The target is a DUF3175 domain-containing protein, possibly just one domain of it: MDLEPGVFIGTDPRKIALSLKHSADSSYRCKAGPFVSAMAMLNFYINRAGKHLSVQQREILEKAKDELRKLYGK

The starting binder is a nanobody, numbered sequentially along its chain: QVQLQESGGGLVQAGGSLRLSCAASGSISSNYDAGWYRQAPGKEREFVATINDDGSTKYADSVKGRFTISRDNAKNTVYLQMNSLKPEDTAVYYCAVLEFTDSNSGTASFYWGQGTQVTVSS

Predicted complex (target, then binder):
């Protein structure tokens, strides 16, 4: 599934979560549930960029996990 | 256009070992993160392990010390060495890839594999 450009560098946790939800919900290639897919994308990026993330951007992405849970009723 | 295919699953007795492989086909850049997830019947797919493009790893608490993820960039293949297997490890194992294509827009694509069954008998 293709992600929206710049999704992980945004500063609004809710907009990041909405973007990942849109990509996951719209994917015809998604065999897992859309929540698991969206959360996986976010976790992969956080782990990839961990040593290069500012404290602020890490906090934004961790809050995006919470927004994603809210959007999917988790 | 990337397709992921897992192999190496099977039936093994508790305490045994298996090695899973995930081969990426098609044109894939070396700029990807990979991981393993697993799904038991009636449960949601859960995280097992991840490996970044620089080789950094992370594991679920339930598998730490027993499972090791690795990658071979020349072959675009990711491995999961599973030791000291328990019946609770029984699941379909899926590899996952987040690939970044080099662009000023920061374009990325996410892929799931087809899955391979691992069954651990007591």
């Amino acid at each position: 599934m293709d992600l929206e450009p710049g999704v992980f560098i945004g500063t609004d946790p809710r907009k990041i979560a909405l973007s990942l939800k849109h990509s996951a919900d719209s994917s015809y290639r998604c065999k897992a549930g859309p929540f698991v897919s969206a959360m996986a994308m976010l976790n992969f990026y956080i782990n990839r960029a961990g040593k290069h993330l500012s404290v602020q951007q890490r906090e934004i992405l961790e809050k995006a996990k919470d927004e994603l849970r809210k959007l999917y009723g988790k | 256009q990337v397709q992921l295919q897992e192999s190496g699953g099977g039936l093994v007795q508790a305490g045994g070992s298996l090695r899973l492989s995930c081969a990426a086909s098609g044109s894939i850049s070396s700029n990807y993160d990979a991981g393993w997830y697993r799904q038991a019947p009636g449960k949601e797919r859960e995280f097992v392990a991840t490996i970044n493009d620089d080789g950094s790893t992370k594991y679920a608490d339930s598998v730490k010390g027993r499972f090791t993820i690795s990658r071979d960039n020349a072959k675009n293949t990711v491995y999961l060495q599973m030791n000291s297997l328990k019946p609770e490890d029984t699941a379909v194992y899926y590899c996952a890839v987040l690939e970044f294509t080099d662009s000023n827009s920061g374009t990325a694509s996410f892929y799931w594999g087809q899955g391979t069954q691992v069954t651990v008998s007591s």

All the structures and binding effects described here were inferred by computation, and none was measured.

## Mutant 1: F110I

The edit F110I made the modelled interaction much weaker. In the starting design, Phe110 of the binder's CDR3 loop lay against the target's Met1, Ser37, Ala40, Met41 and Phe44, and made a backbone hydrogen bond with Met1. With isoleucine, the complex could not be placed reliably. Isoleucine is also hydrophobic, but it is smaller and branches near the backbone, so this site probably needs the broad, flat ring.

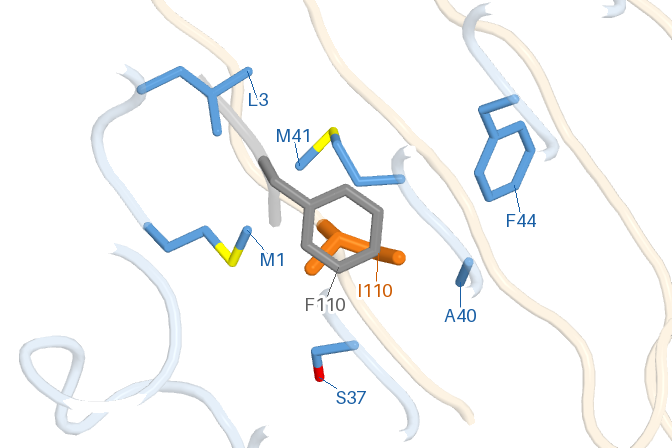
F110I beside the target's Met1, Ser37, Ala40, Met41 and Phe44, with the old side chain in gray, the new one in orange and target residues in blue. The close-ups each come from a single predicted structure, whose polar contacts are dashed; the discussion ignores those that don't recur across predictions.

## Mutant 2: Y32F and T50G

Pairing Y32F in CDR1 with T50G in CDR2 left the modelled interaction about the same. Tyr32 had only grazed the target's Arg48, while Thr50 had rested on its Phe44 and Asn47. Neither replacement kept a steady contact, which suggests that those contacts contributed little. The starting design remained the running best.

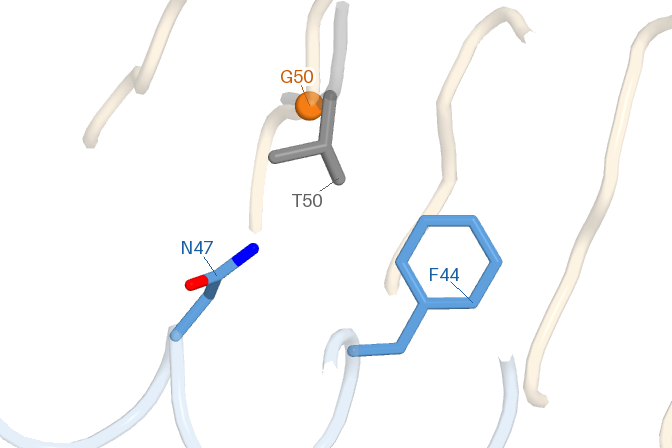
T50G near the target's Phe44 and Asn47.

## Mutant 3: D33G and L98R

With D33G in CDR1 and L98R in CDR3, the modelled interaction weakened sharply. Asp33 had formed a salt bridge with the target's Arg48, and Leu98 had nestled against its Phe8, Phe44 and Tyr45. No dependable pose emerged for the mutant. Either removing the charge partner or pushing a charge into an aromatic patch could have been responsible.

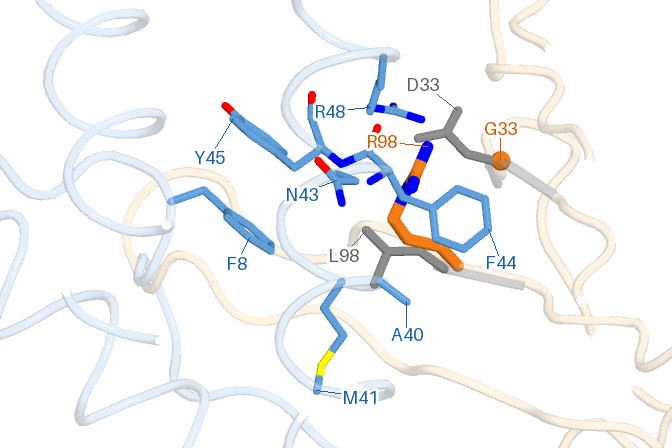
L98R and D33G laid onto the earlier design's pose, with target residues including Phe8, Phe44, Tyr45 and Arg48.

## Mutant 4: S105G

S105G, in CDR3, made no real difference to the modelled interaction. Ser105 had only brushed the target's Gly6, so it had little to lose, and glycine made no lasting contact. Elsewhere, the binder's Asn52 let go of the target's Asn47 and Arg48 at no evident cost. The edit was not kept.

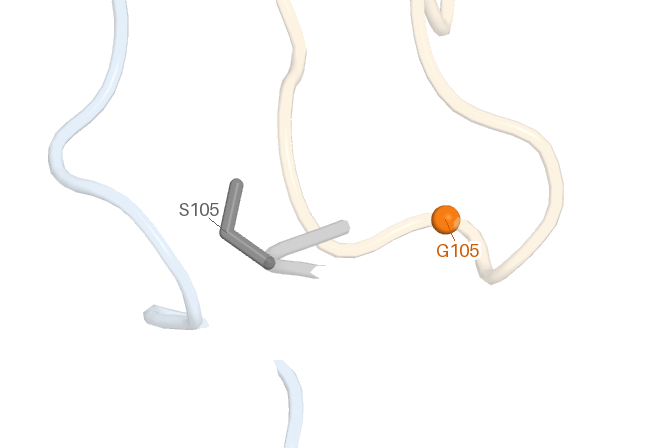
S105G, with the old binder laid onto the new pose and no target residue close enough to draw.

## Mutant 5: G106F

The modelled interaction got stronger with G106F, also in CDR3. Glycine had hardly reached the target's Pro5 and Gly6. Phenylalanine covered both, extended to Ile9 and made a backbone hydrogen bond with Gly6, while the binder's Ser105 gained a hydrogen bond to the target's Arg48.

Replacing flexible glycine with a hydrophobic residue plausibly steadied the loop and buried more surface. This mutant became the running best.

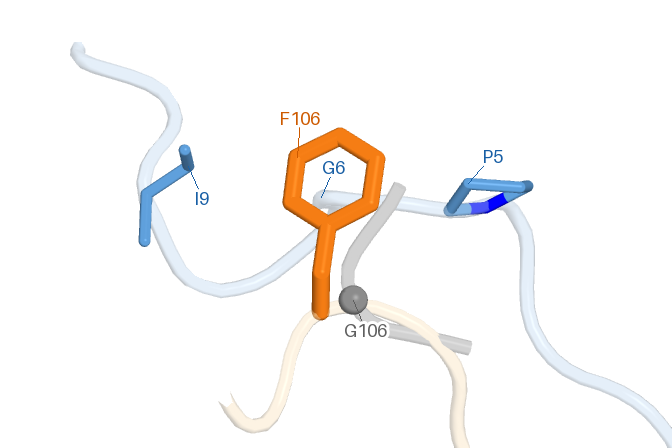
G106F beside the target's Pro5, Gly6 and Ile9.

## Mutant 6: S109R and F110R

Two neighbouring CDR3 edits, S109R and F110R, left the modelled interaction far weaker than in the running best. Ser109 had hydrogen-bonded to the target's Asp2, and Phe110 had occupied its largely nonpolar site. The mutant had no trustworthy pose. Arginine might suit a nearby aspartate, but burying one among methionines and a phenylalanine is likely to be costly. The two effects could not be separated.

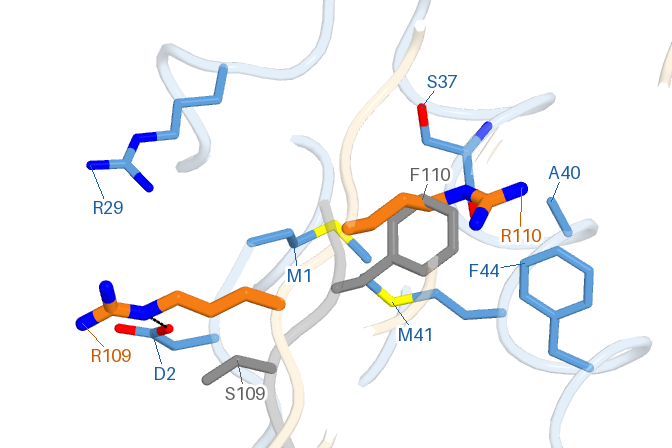
F110R and S109R, with target residues including Met1, Asp2, Met41 and Phe44.

## Mutant 7: F100H and F110L

Combining F100H and F110L in CDR3 greatly weakened the modelled interaction. Phe100 had leaned on the target's Tyr45 and Arg48. Histidine stayed on Arg48 and hydrogen-bonded to it, but left Tyr45. Leu110 retained only the target's Ser37, and the binder's Leu98 slipped off the target's Phe8. New contacts elsewhere apparently could not offset so much lost hydrophobic packing.

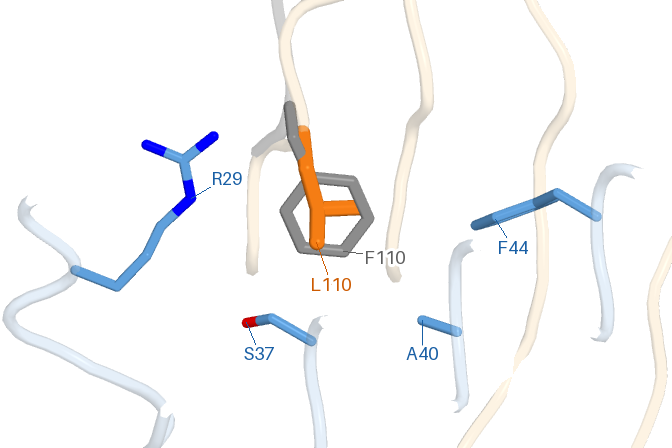
F110L near the target's Arg29, Ser37, Ala40 and Phe44, with the old binder laid onto the new pose.

## Mutant 8: A108G and F110I

A108G and F110I together produced a much weaker modelled interaction. The binder's Ala108 and Phe110 had made backbone hydrogen bonds with the target's Leu3 and Met1, respectively. Both bonds disappeared, the pose shifted, and Ile110 packed only against the target's Ala40 and Met41. Since F110I had already been damaging alone, the cost of the glycine remained unclear.

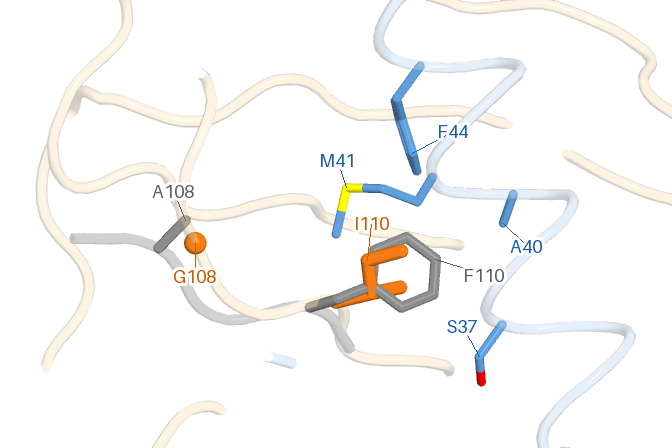
F110I and A108G near the target's Ser37, Ala40, Met41 and Phe44, with the old binder laid onto the new pose.

## Mutant 9: F106L and F110L

When F106L accompanied F110L, the modelled interaction got weaker. Leu106 kept the backbone bond to the target's Gly6 but lost the packing on Pro5, Gly6 and Ile9. Leu110 held on to the target's Met1, Ser37 and Phe44 while giving up Ala40 and Met41. The binder's Leu98 and Phe100 also left the target's Tyr45. Because both edited positions kept their backbone bonds, thinner packing is the likelier explanation.

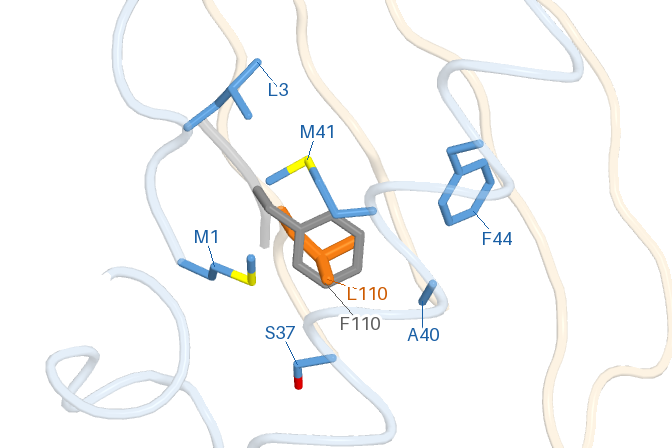
F110L beside the target's Met1, Ser37, Ala40, Met41 and Phe44.

## Mutant 10: Y32M and T50L

The modelled interaction was essentially unchanged by Y32M and T50L. Met32, like the tyrosine, only skimmed the target's Arg48. Leu50 touched the target's Asn47 as well as the Phe44 that threonine had reached, while the binder's Phe110 lost contact with the target's Ser37. With glycine and leucine both tolerated in paired edits, bulk at position 50 seemed to matter little. Neither edit was carried forward.

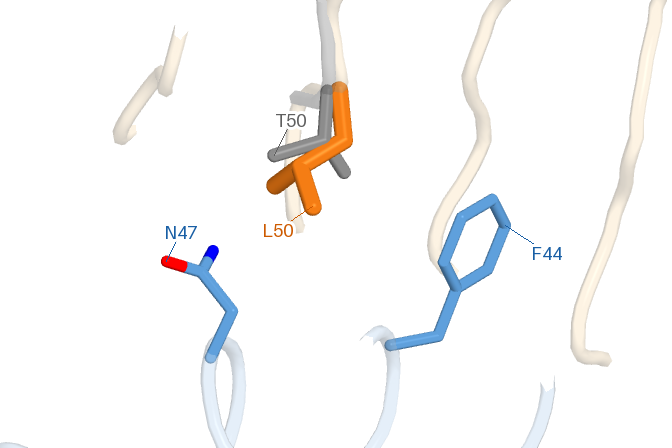
T50L beside the target's Phe44 and Asn47.

## Mutant 11: F110Y

F110Y weakened the modelled interaction drastically. Phe110 had fitted among the target's Met1, Ser37, Ala40, Met41 and Phe44, but the tyrosine version yielded no reliable pose. The only difference is a hydroxyl at the ring's tip, which may have lacked either room or a hydrogen-bond partner. Being aromatic was not enough.

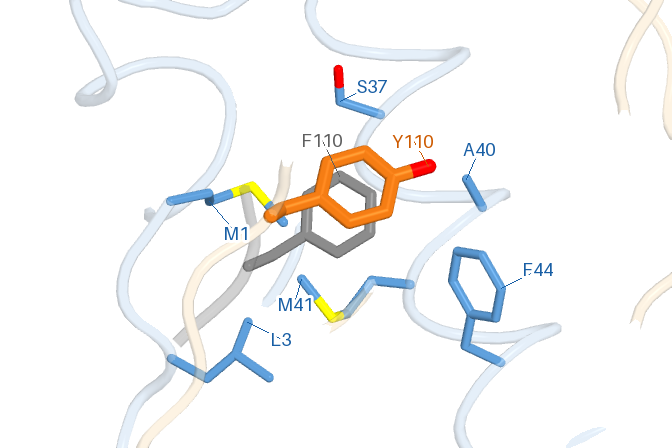
F110Y with the target's Met1, Leu3, Ser37, Ala40, Met41 and Phe44.

## Mutant 12: N52T and F106I

N52T in CDR2 and F106I in CDR3 strengthened the modelled interaction. Thr52 exchanged asparagine's hydrogen bond to the backbone of the target's Asn47 for packing against that residue, and stayed on Arg48. Ile106 lost the target's Ile9 but kept Pro5, Gly6 and the backbone bond, so a ring was not required there.

These contacts do not clearly explain the gain, and neither edit was tested alone. Both entered the running best.

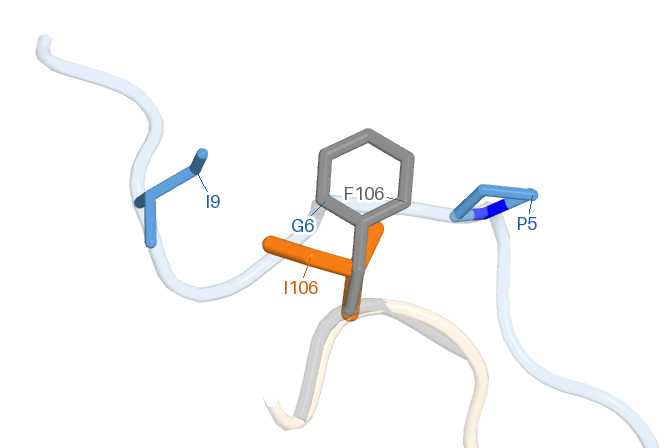
F106I beside the target's Pro5, Gly6 and Ile9.

## Mutant 13: T50N and D53S

The CDR2 pair T50N and D53S gave a stronger modelled interaction. In the running best, Thr50 had made only glancing contact with the target's Phe44 and Asn47. Asn50 packed against the former and hydrogen-bonded to the latter, a natural match between two amides. Ser53 gave up aspartate's salt bridge to the target's Arg48.

The new hydrogen bond may have outweighed that loss, though the credit belongs to the pair. This mutant took over as the running best.

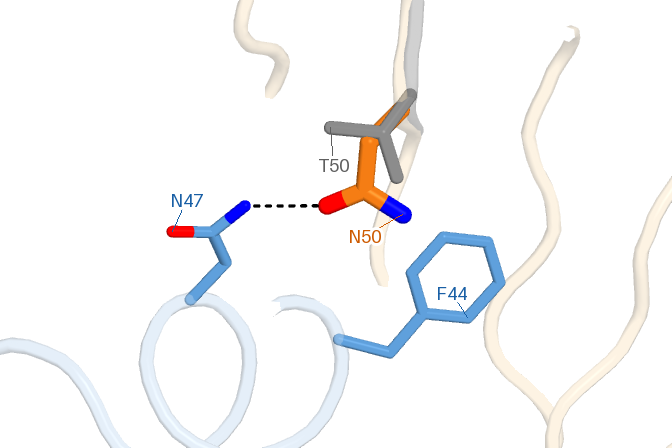
T50N beside the target's Phe44 and Asn47.

## Mutant 14: T52S and F110L

After T52S and F110L, the modelled interaction was far weaker. Ser52, lacking threonine's methyl group, scarcely reached the target's Arg48. Leu110 touched only the target's Ser37, abandoning Met1, Ala40, Met41 and Phe44, and the binder's Asn50 lost its bond to the target's Asn47. Earlier mutants made position 110 the main suspect, although the serine may have contributed.

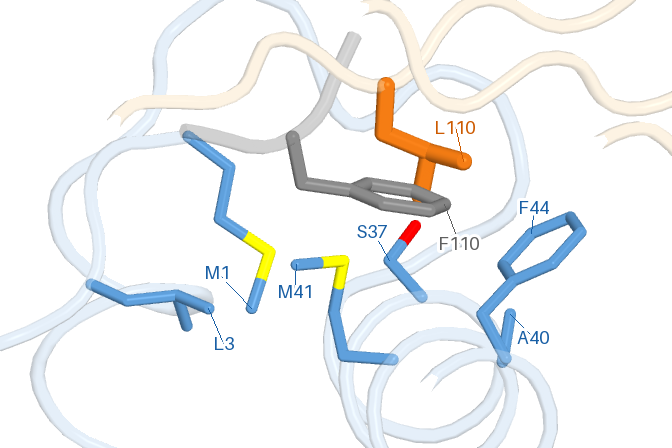
F110L with the target's Met1, Leu3, Ser37, Ala40, Met41 and Phe44.

## Mutant 15: I106V and S109N

The modelled interaction got weaker with I106V and S109N in CDR3. Valine, one carbon smaller than isoleucine, kept the target's Pro5 and the backbone bond to Gly6 but no longer packed against Gly6. Asn109 failed to reproduce serine's hydrogen bond to the target's Asp2. Either change could have loosened the loop's hold on the start of the target chain.

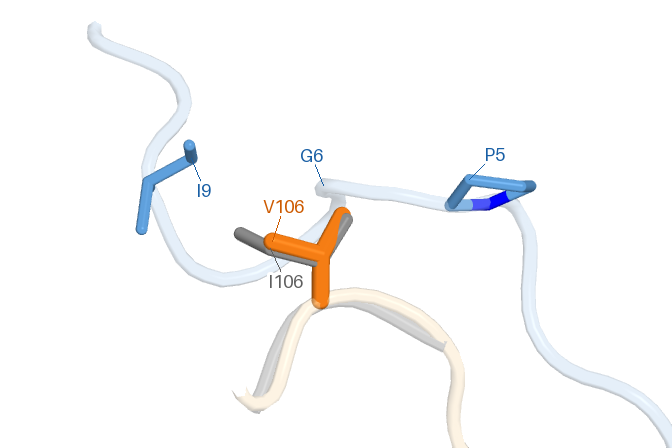
I106V near the target's Pro5, Gly6 and Ile9.

## Mutant 16: S105G and A108H

S105G combined with A108H made the modelled interaction much weaker. Unlike in mutant 4, Ser105 now had a hydrogen bond to the target's Arg48 to lose. His108 kept alanine's contacts with the target's Leu3 and also reached Phe8. Meanwhile, the binder's Phe100 came off that same Phe8, and its Ile106 stopped packing on the target's Gly6. The larger side chain may have crowded its neighbours, though the lost serine bond could also matter.

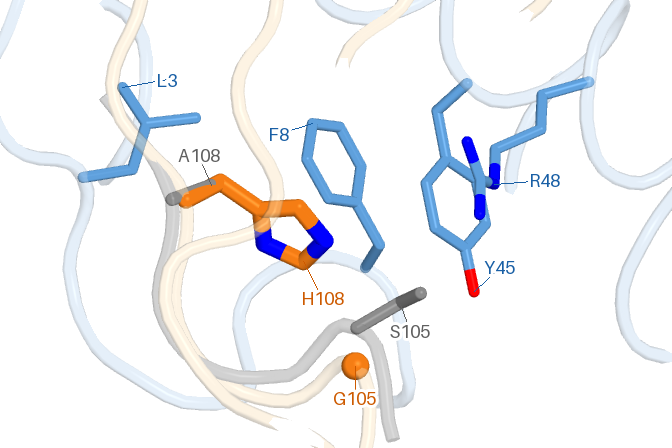
A108H and S105G with the target's Leu3, Phe8, Tyr45 and Arg48.

## Mutant 17: K58V

With K58V in CDR2, the modelled interaction held about steady. Lysine had been only faintly in contact with the target's Asn47, and valine packed against it. A small hydrophobic contact with a polar residue apparently added little, so the running best kept Lys58.

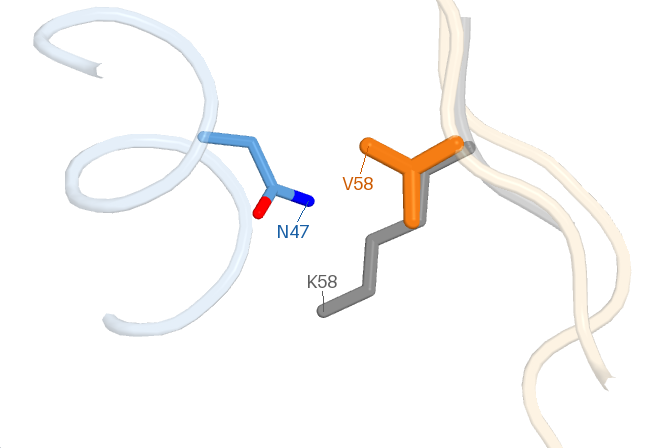
K58V beside the target's Asn47.

## Mutant 18: V97N and A108L

A large weakening of the modelled interaction followed V97N and A108L in CDR3. Position 97 only grazed the target's Phe44 with either side chain. Leu108 behaved like the earlier histidine, keeping the target's Leu3 and reaching Phe8, while the binder's Phe100 and Ile106 again lost their packing on the target's Phe8 and Gly6. The repetition points to crowding at 108, although Asn97 might have disturbed the base of the loop.

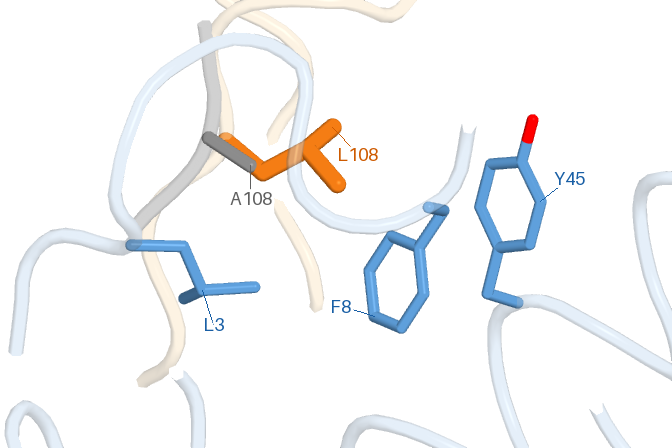
A108L beside the target's Leu3, Phe8 and Tyr45.

## Mutant 19: S109R and F110M

S109R with F110M left the modelled interaction much weaker. Arg109 lost serine's hydrogen bond to the target's Asp2 and formed no salt bridge in its place. Met110 still met the target's Ala40, Met41 and Phe44, but lost both the packing and the backbone bond with Met1. The binder's Asn50, Leu98 and Phe100 also shed contacts, suggesting that this short stretch helps seat the rest of the interface.

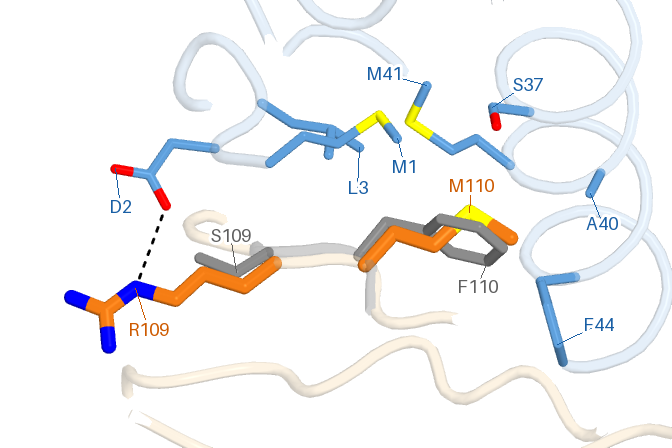
F110M and S109R, with target residues including Met1, Asp2, Ala40, Met41 and Phe44.

## The final design

The best design overall was mutant 13, which differed from the start by T50N, N52T, D53S and G106I. Its modelled interaction was much stronger than the starting nanobody's, and its interface was predicted with confidence.

Its sequence was: QVQLQESGGGLVQAGGSLRLSCAASGSISSNYDAGWYRQAPGKEREFVANITSDGSTKYADSVKGRFTISRDNAKNTVYLQMNSLKPEDTAVYYCAVLEFTDSNSITASFYWGQGTQVTVSS

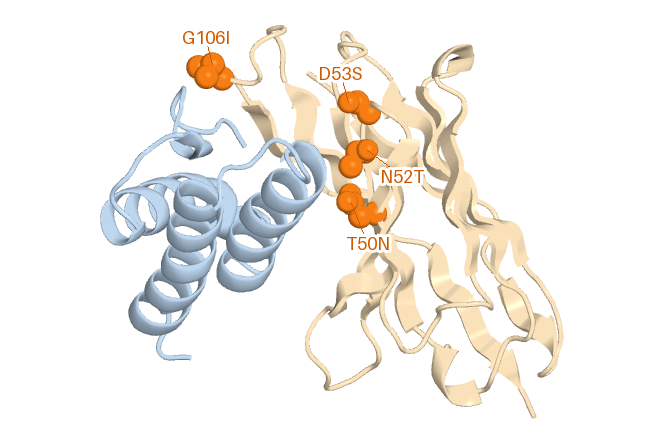
The whole final complex, with the target in pale blue, the binder in pale orange and side chains that differ from the start as orange spheres.

## What this target wants from a binder

Above all, the predictions favor phenylalanine at binder position 110, against the target's Met1, Ala40, Met41 and Phe44. Every mutant that replaced it fared worse, and isoleucine and tyrosine each did so alone. Around it, the binder's Tyr37, Ala96, Leu98, Phe100 and Trp112 supplied largely hydrophobic cover for the target's helical face, including Phe8, Val36, Phe44 and Tyr45.

Along the start of the target chain, the predictions favor backbone hydrogen bonds from binder positions 106, 108 and 110. Isoleucine or phenylalanine suited 106, covering the target's Pro5 and Gly6. Paired edits also point to keeping a small alanine at 108 and a serine at 109 for the target's Asp2.

On the polar side, the favored design met the target's Arg48 with Asn31, Asp33, Thr52 and Ser105, and its Asn47 with Asn50. The salt bridge from binder position 53 appeared dispensable, and the changes tried at 32 and 58 made little difference.

The predictions argue against any of the tested substitutes for Phe110 and, more tentatively, against bulk at 108 or added charge in the hydrophobic patch. An extra contact was no guarantee of improvement, especially when neighbouring residues lost theirs.